Mutating a nanobody against a YhbY family RNA-binding protein

A phenylalanine near the target's amino terminus offered its aromatic ring to a cluster of isoleucines on the starting nanobody. The target was a YhbY family RNA-binding protein from a Pseudomonadota bacterium. All structures and binding outcomes described here were computed, not measured.

Target sequence: MIFDAATKKRLRADAHQIKPVVMIGQQGHTAAVAAAIDEALVDHELIKVRLRGIERDRRKNVMADICRDLDAEFVALIGTVATLYRARPKKDD

Starting binder: DVQLQESGGGLVQAGGSLRLSCAASGSTSGINSMGWWRQAPGKEREFVARIGISEVTNLADSVKGRFTISIDSAENTLALQMNRLKPEDTAVYYCFAYRGRKYWGQGTQVTVSS

Folding the sequences together gives this model.
């Protein structure tokens, strides 16, 4: 079963325990930001990203575009904090 | 581990509609994201739409307002409803799924005649 409710709940609960590890400034979706998020996803799989200086109307689109480019899941956006997920490949899969 | 099978492609006149389906099988419980990319002859594969586990959708600007992406979690089926089709929508449409890495279907041809 894809996108099951238990998996969604677990990701959101795990996100509650983490703090932001990447900051996105006024310039938004830059190559440097994409690289930092990619590295953080490799390191942690589940991360928070804080957006500073980005208008409320633009935040979701900026994050959605970044996630599309990085094959990451856009789990949630609450205020100025986005939660992103991307599992690392497993050798057995 | 994940197998993807597209269906629903075909020939349609401009202004018409098609509904693509993608059935996922195998190790589906870890899939976090599914979507569609397309490739026209002589062009690079381009993003069309995706839907993630949070049910947030993301569509390419060229298809917003015309295409709708949806998922039936119980049936493990992804759908793309394509309305008001244009000749420039002609392409092979590939289903993808992300489960630790990207998995691709074999593609289904969509041809929109003027």
């Amino acid at each position: 079963m894809i996108f099951d409710a238990a998996t969604k709940k677990r990701l959101r609960a795990d996100a509650h325990q983490i703090k932001p590890v990447v900051m996105i400034g006024q310039q938004g979706h830059t190559a440097a930001v994409a690289a930092a998020i990619d590295e953080a996803l490799v390191d942690h799989e589940l991360i928070k990203v804080r957006l500073r200086g980005i208008e409320r109307d633009r935040r979701k689109n900026v994050m959605a575009d970044i996630c599309r480019d990085l094959d990451a899941e856009f789990v949630a956006l609450i205020g100025t904090v986005a939660t992103l997920y991307r599992a690392r490949p497993k050798k057995d899969d | 581990d994940v197998q993807l099978q597209e269906s629903g492609g075909g020939l349609v006149q401009a202004g018409g509609s098609l509904r693509l389906s993608c059935a996922a099988s195998g190790s589906t419980s870890g899939i976090n994201s599914m979507g569609w990319w397309r490739q026209a002859p002589g062009k690079e594969r381009e993003f069309v739409a995706r839907i993630g586990i949070s049910e947030v959708t993301n569509l390419a600007d060229s298809v917003k307002g015309r295409f709708t992406i949806s998922i039936d979690s119980a049936e493990n089926t992804l759908a793309l409803q394509m309305n008001r089709l244009k000749p420039e929508d002609t392409a092979v449409y590939y289903c993808f799924a992300y489960r630790g890495r990207k998995y691709w279907g074999q593609g289904t041809q969509v041809t929109v005649s003027s």

Residues are numbered sequentially along each chain, without an antibody numbering scheme. That phenylalanine, Phe3, lay beside Ile2 in a target loop, and the site extended to the acidic Asp71 and Glu73. Each variant was made from the baseline, the best binder up to that point.

The first variant combined I53Q in CDR2 with G100V in CDR3. Ile53 had rested against the target's Phe3, Thr7, Lys8 and Glu73, while Gly100 only grazed target residues 87 to 89. Following these mutations, the target was predicted to be bound worse than by the baseline. The binder could not be placed reliably. A polar amide may have suited Phe3 poorly, but the valine could also have contributed.

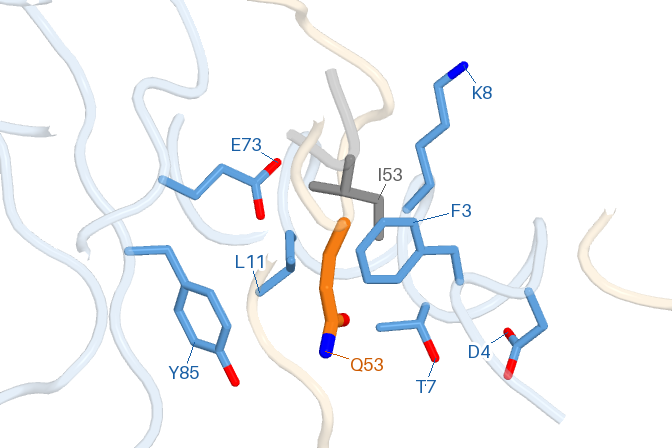
I53Q near target Phe3, Thr7, Lys8 and Glu73, with the old side chain gray, the new one orange and target residues blue. Only one of the repeated predictions is pictured each time, with dashes for its possible hydrogen bonds; some don't hold up in repeat predictions, and the text doesn't count them.

I51L and G52A altered neighbors in CDR2, where Ile51 had touched the target's Phe3 and Gly52 had brushed Phe3 and Glu73. When introduced together, they impaired predicted binding. No dependable model of the complex emerged. Moving a branch or adding a methyl group may have disturbed the loop's shape.

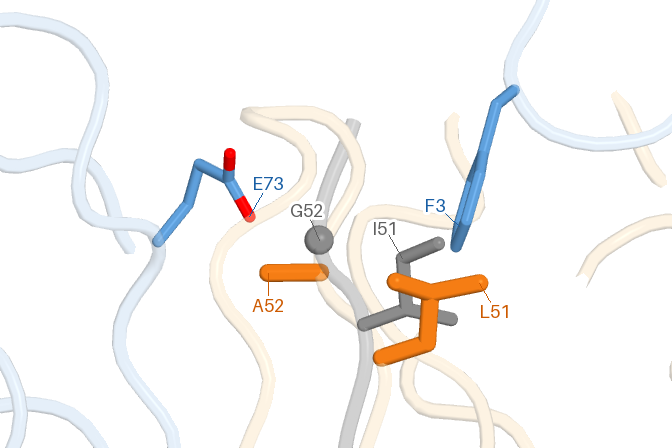
I51L and G52A beside target Phe3 and Glu73.

S33K replaced a CDR1 serine that had made only faint contact with the target's Phe3. Carrying this mutation, the binder was expected to bind less readily. Its position was uncertain, so no contacts explained the loss, though lysine may have been too long for the space.

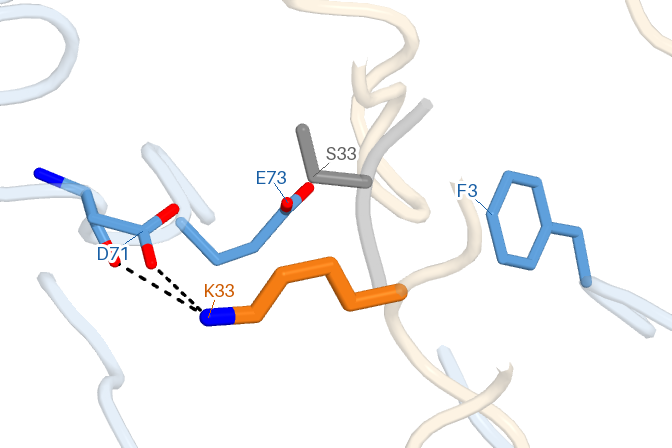
S33K with target Phe3, Asp71 and Glu73.

I53D changed the CDR2 isoleucine lying against the target's Phe3, Thr7, Lys8 and Glu73. It was evaluated for its effect on binding, and the prediction was unfavorable. No trustworthy arrangement was found. A carboxylate is costly to bury against an aromatic ring, and Glu73 could have repelled it.

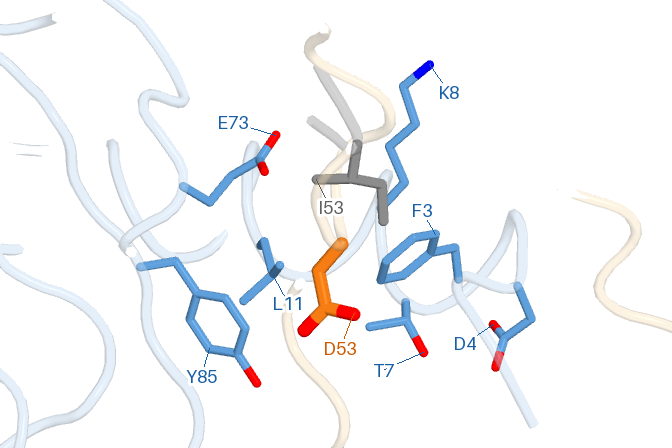
I53D among target Phe3, Thr7, Lys8 and Glu73.

I31V in CDR1 came with R50E in CDR2. Ile31 had leaned on the target's Ile2, and Arg50 had hydrogen-bonded to the target backbone at Cys67 and Ala72. The computed effect on binding, judged against the baseline, was a reduction. The complex could not be modelled with confidence. Glutamate cannot donate hydrogen bonds as arginine does, a plausible cause, although the two mutations were not separated.

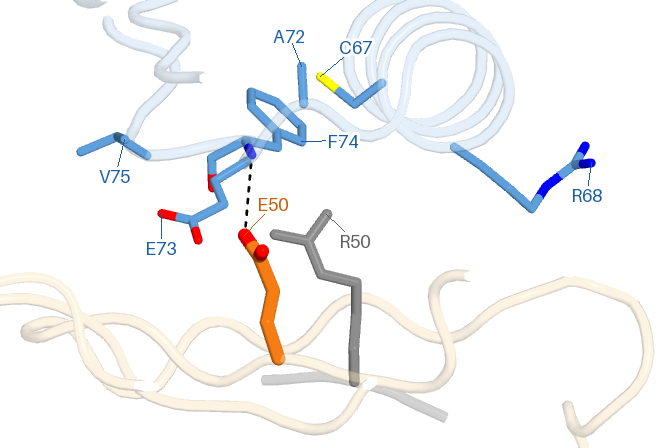
R50E near target Cys67, Arg68, Ala72 and Glu73.

I53V trimmed a carbon from the isoleucine that met the target's Phe3, Thr7, Lys8 and Glu73. Following I53V, the target was predicted to be bound about as well as before. Valine kept Phe3, Thr7 and Lys8, and exchanged Glu73 for the target's Tyr85. A branched hydrocarbon apparently sufficed here. The starting design remained the baseline.

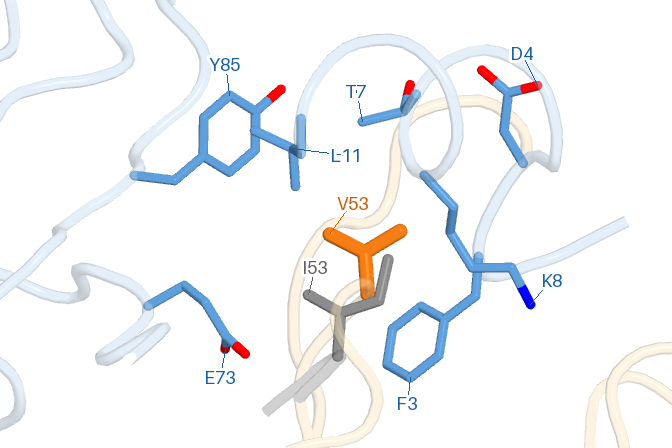
I53V with target Phe3, Thr7, Lys8 and Tyr85.

N32L in CDR1 was paired with K102R in CDR3. Asn32 had touched the target's Tyr85, and Lys102 had formed a salt bridge with its Asp71. Introduced into the binder, the pair improved predicted binding and became the baseline. Leu32 lay against target Leu11, Glu73 and Tyr85, while Arg102 kept the bridge. Glu73 gained a hydrogen bond from the binder's Ser33 and lost those from Ile53 and Ser54. Burying leucine may have helped, but neither mutation was tested alone.

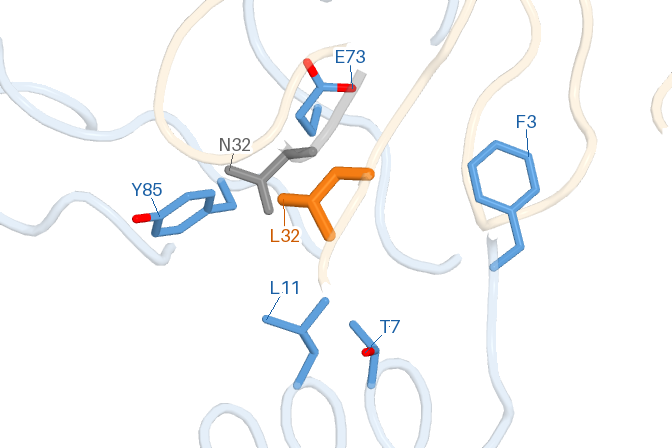
N32L beside target Leu11, Glu73 and Tyr85.

L32E and N58Y replaced that leucine, with its contacts to target Leu11, Glu73 and Tyr85, and a CDR2 asparagine resting on the target helix at Ala64 and Arg68. With both mutations, the binder was expected to bind less readily. No reliable placement resulted. Repulsion between the new glutamate and Glu73, or crowding by tyrosine, could have been responsible.

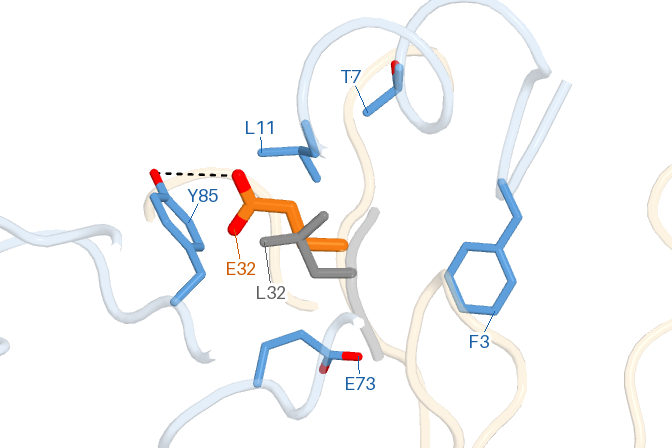
L32E beside target Leu11, Glu73 and Tyr85.

E55L and N58S in CDR2 were joined by Y98K in CDR3. In the baseline, Glu55 scarcely reached target Lys8, Asn58 met Ala64 and Arg68, and Tyr98 lay on Glu73 while hydrogen-bonding to the Ala87 backbone. The computed verdict on binding was favorable, and all three were carried forward. Leu55 reached the target's Phe3, and Ser58 only skimmed the helix. Lys98 formed salt bridges with target Asp71 and Glu73 and a hydrogen bond to the Asp71 backbone. Matching charge and covering the ring were both plausible gains.

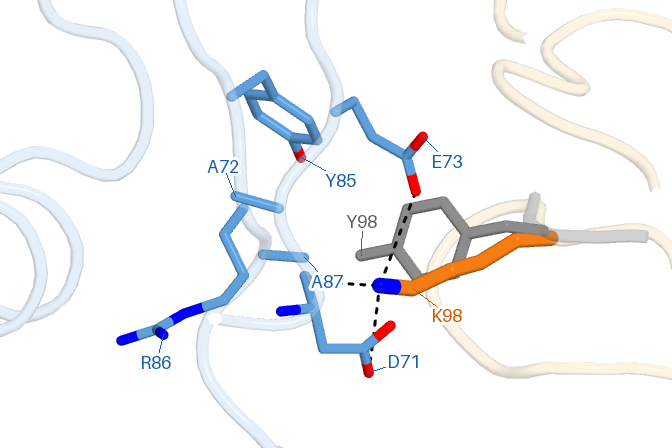
Y98K near target Asp71, Glu73 and Ala87.

G30D added a side chain in CDR1, where the glycine backbone had hydrogen-bonded to the target's Asp4 and Thr7. Judged against the baseline, its predicted effect on binding was neutral, and it was not kept. Asp30 retained the Thr7 bond and formed a salt bridge with target Arg10, but lost the Asp4 bond, perhaps an even trade.

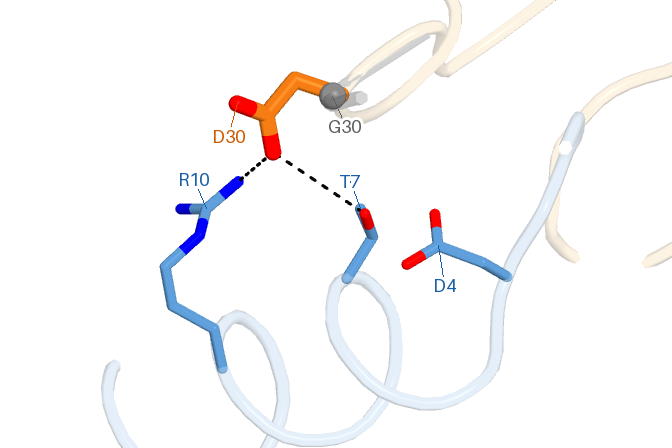
G30D with target Asp4, Thr7 and Arg10.

T57S and L59I in CDR2 accompanied K98I. Thr57 had grazed target Ala64, the Leu59 backbone had bonded to Arg68, and Lys98 had bridged Asp71 and Glu73. Following these mutations, the target was expected to be bound worse than by the baseline. Ser57 and Ile59 made the same contacts as their predecessors, whereas Ile98 merely rested on Glu73. Losing the lysine's salt bridges seemed the likeliest cause.

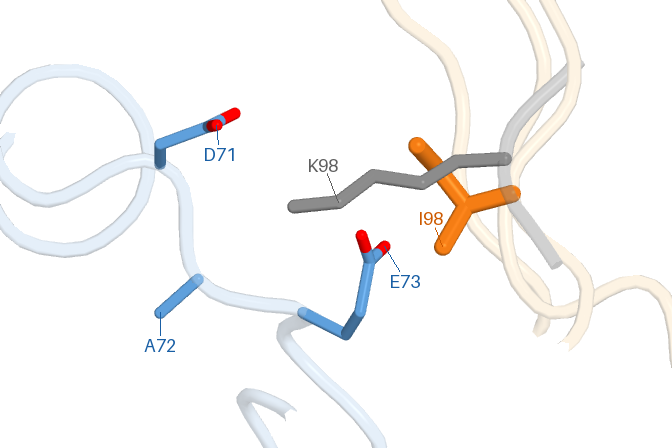
K98I beside target Asp71, Ala72 and Glu73.

S58N and R99D changed a CDR2 serine that hardly met the target's Ala64 and Arg68, and a CDR3 arginine with no lasting target contact. Together they improved modelled binding, giving a new baseline. The restored Asn58 fitted against both helix residues and hydrogen-bonded to target Asp65 and the Ala64 backbone. Asp99 found no steady partner. The contacts pointed to asparagine, although a longer-range effect of the charge reversal could not be excluded.

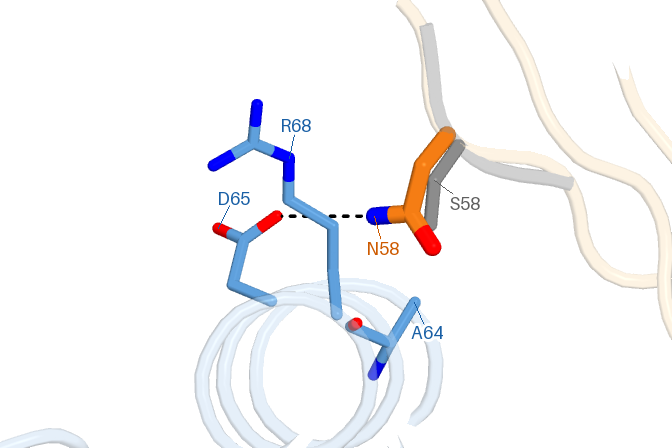
S58N with target Ala64, Asp65 and Arg68.

S33K was combined with V56Y in CDR2. Ser33 had been hydrogen-bonding to the target's Glu73, and Val56 had sat against its Lys60 and Phe74. So mutated, the binder was predicted to bind far less readily. Lys33 bridged target Asp71 and Glu73, but the binder's Lys98 lost its Glu73 bridge, and Tyr56 kept only Phe74. The lysines may have competed for the same acids. S33K had also fared poorly alone, before Lys98 was present, so its bulk may have mattered too.

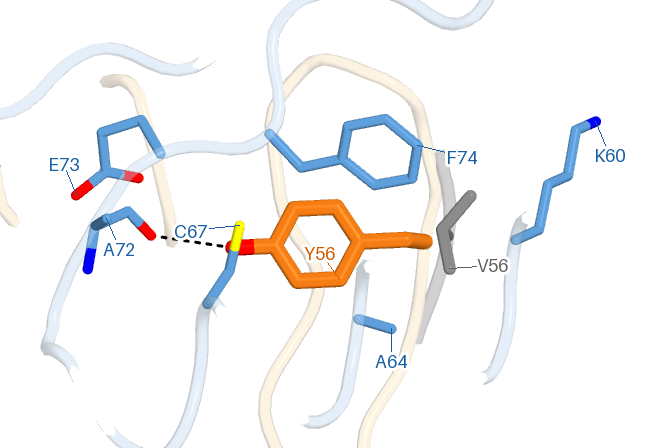
V56Y near target Lys60, Ala64 and Phe74.

I53M put a longer, unbranched chain where Ile53 by then touched the target's Phe3 and Lys8. On evaluation, the binding prediction was unfavorable. Methionine additionally reached target Thr7, Leu11 and Val75, while the binder's Leu32 lost Leu11 and its Arg50 lost Cys67. A wider reach thus guaranteed nothing. Taken with the valine result, this suggested a preference for a compact, branched side chain.

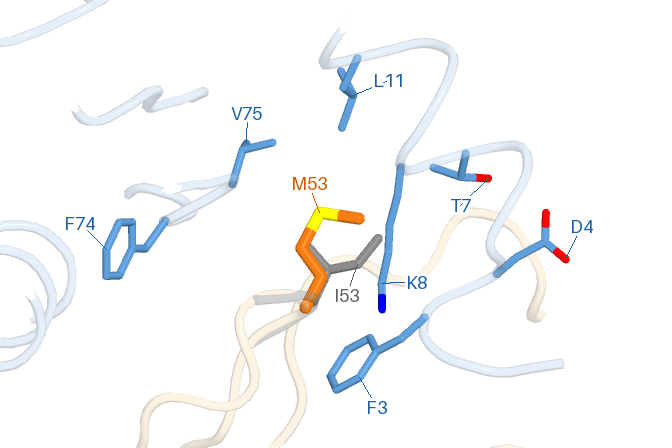
I53M among target Phe3, Lys8, Leu11 and Val75.

S29G in CDR1 came with G100T in CDR3. Ser29 had touched target Asp4 and bonded through its backbone to Thr7, while Gly100 had brushed Ala87. Against the baseline, the computed effect was a reduction in binding. Gly29 kept the Thr7 bond but lost Asp4, Thr100 settled on Ala87, and the binder's Arg50 came away from target Cys67 and Arg68. Adding or removing glycine changes loop flexibility, which may have shifted the fit.

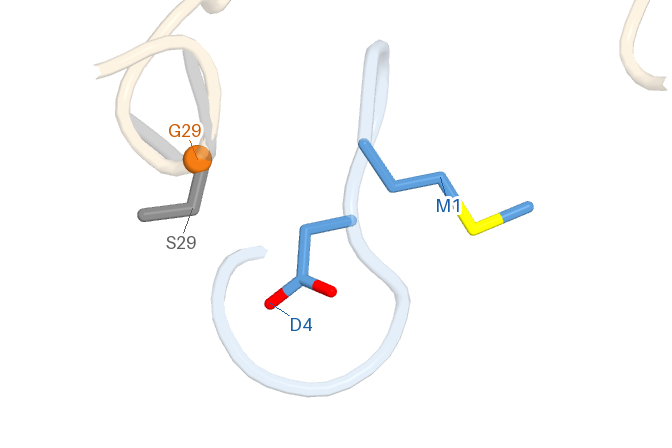
S29G with target Met1 and Asp4.

S54I and N58R both lay in CDR2. Ser54 had hydrogen-bonded to the target backbone at Phe74, and Asn58 had engaged Ala64, Asp65 and Arg68. Following the pair, the target was predicted to be bound worse than by the baseline. Ile54 spread over target Phe74, Val75 and Ala76. Arg58 gave up the asparagine's hydrogen bonds and brought its positive charge close to the target's Arg68, probably a repulsive encounter.

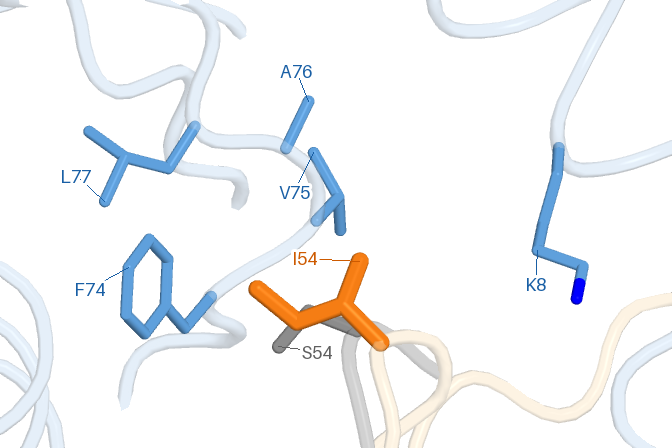
S54I beside target Phe74, Val75 and Ala76.

S54I was then made alone, again replacing the serine bonded to the target's Phe74 backbone. Introduced by itself, it improved predicted binding and was kept. Ile54 covered the target strand from Phe74 to Ala76, and the binder's Ile53 gained Val75. Burying this nonpolar surface apparently outweighed losing the hydrogen bond and contacts elsewhere, including that of Leu32 with target Leu11. The comparison also identified N58R as the liability in the preceding variant.

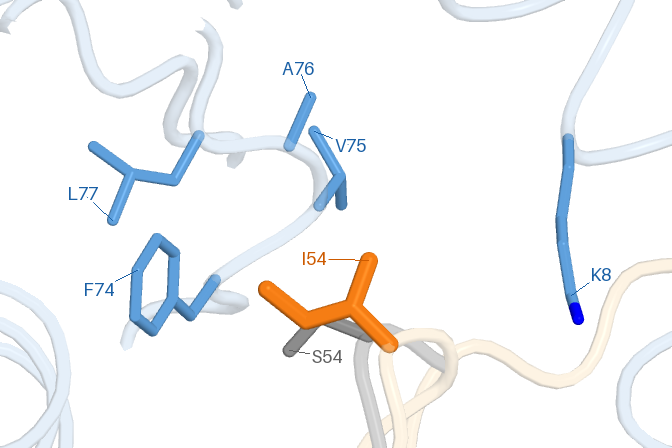
S54I with target Lys8 and Phe74 through Leu77.

I54T and V56I changed that isoleucine, lying on target Phe74, Val75 and Ala76, and the valine against target Lys60 and Phe74. With these mutations, the binder was expected to bind far less readily. Thr54 held only Val75, Ile56 kept the valine's partners, and the binder's Arg101 came near the like-charged target Lys90. Uncovering the strand probably contributed, but serine had been tolerated at position 54, so the extra bulk at 56 or the repulsion may have added to the loss.

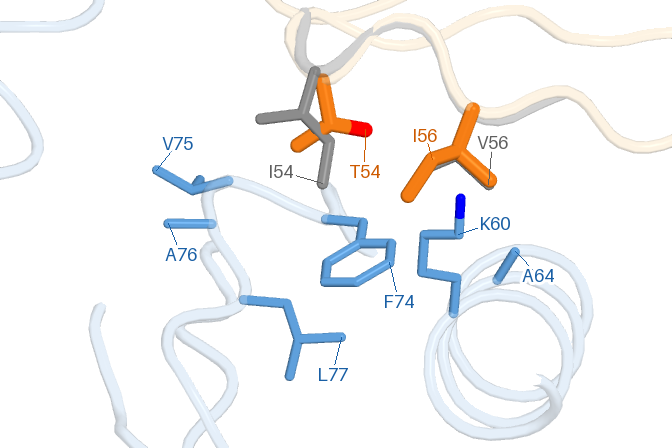
I54T and V56I near target Lys60, Phe74, Val75 and Ala76.

The best design overall was the variant that added S54I alone. It differed from the start by N32L, S54I, E55L, Y98K, R99D and K102R. Its predicted binding was far better than that of the starting nanobody, and its interface was modelled with confidence.

Final binder: DVQLQESGGGLVQAGGSLRLSCAASGSTSGILSMGWWRQAPGKEREFVARIGIILVTNLADSVKGRFTISIDSAENTLALQMNRLKPEDTAVYYCFAKDGRRYWGQGTQVTVSS

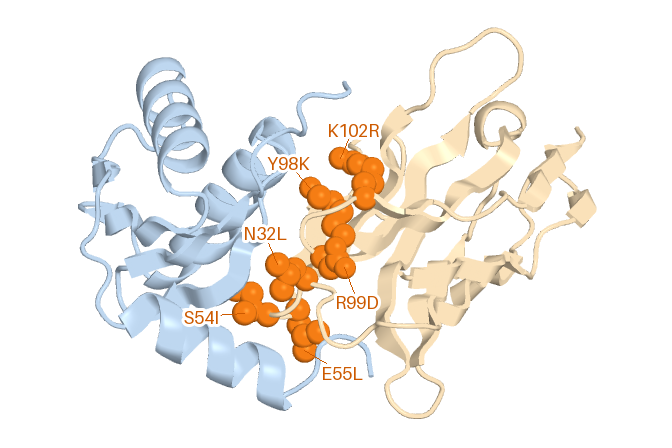
The whole final complex, with the target pale blue, the binder pale orange and side chains that differ from the start as orange spheres.

The predictions favored a binder that covered the target's Ile2, Phe3 and the strand from Phe74 to Ala76 with nonpolar side chains. The binder's Met34, Ile51, Ile53, Leu55 and Ile71 served the amino-terminal loop, Ile54 and Val56 served the strand, and Leu32 lay against target Tyr85. Position 53 did best with isoleucine or valine, and less well with aspartate or methionine.

Around that core, they favored positive side chains at binder positions 98 and 102, facing the target's acidic Asp71 and Glu73 patch, with a small serine at 33. Arg50 and Asn58 supplied hydrogen bonds to the target backbone. The clearest things to avoid were lysine at 33 and arginine at 58, next to the target's Arg68. Acids at 32 or 50, a neutral residue in place of Lys98, threonine at 54 and larger side chains at 56 also looked unfavorable, though each was seen only alongside other mutations.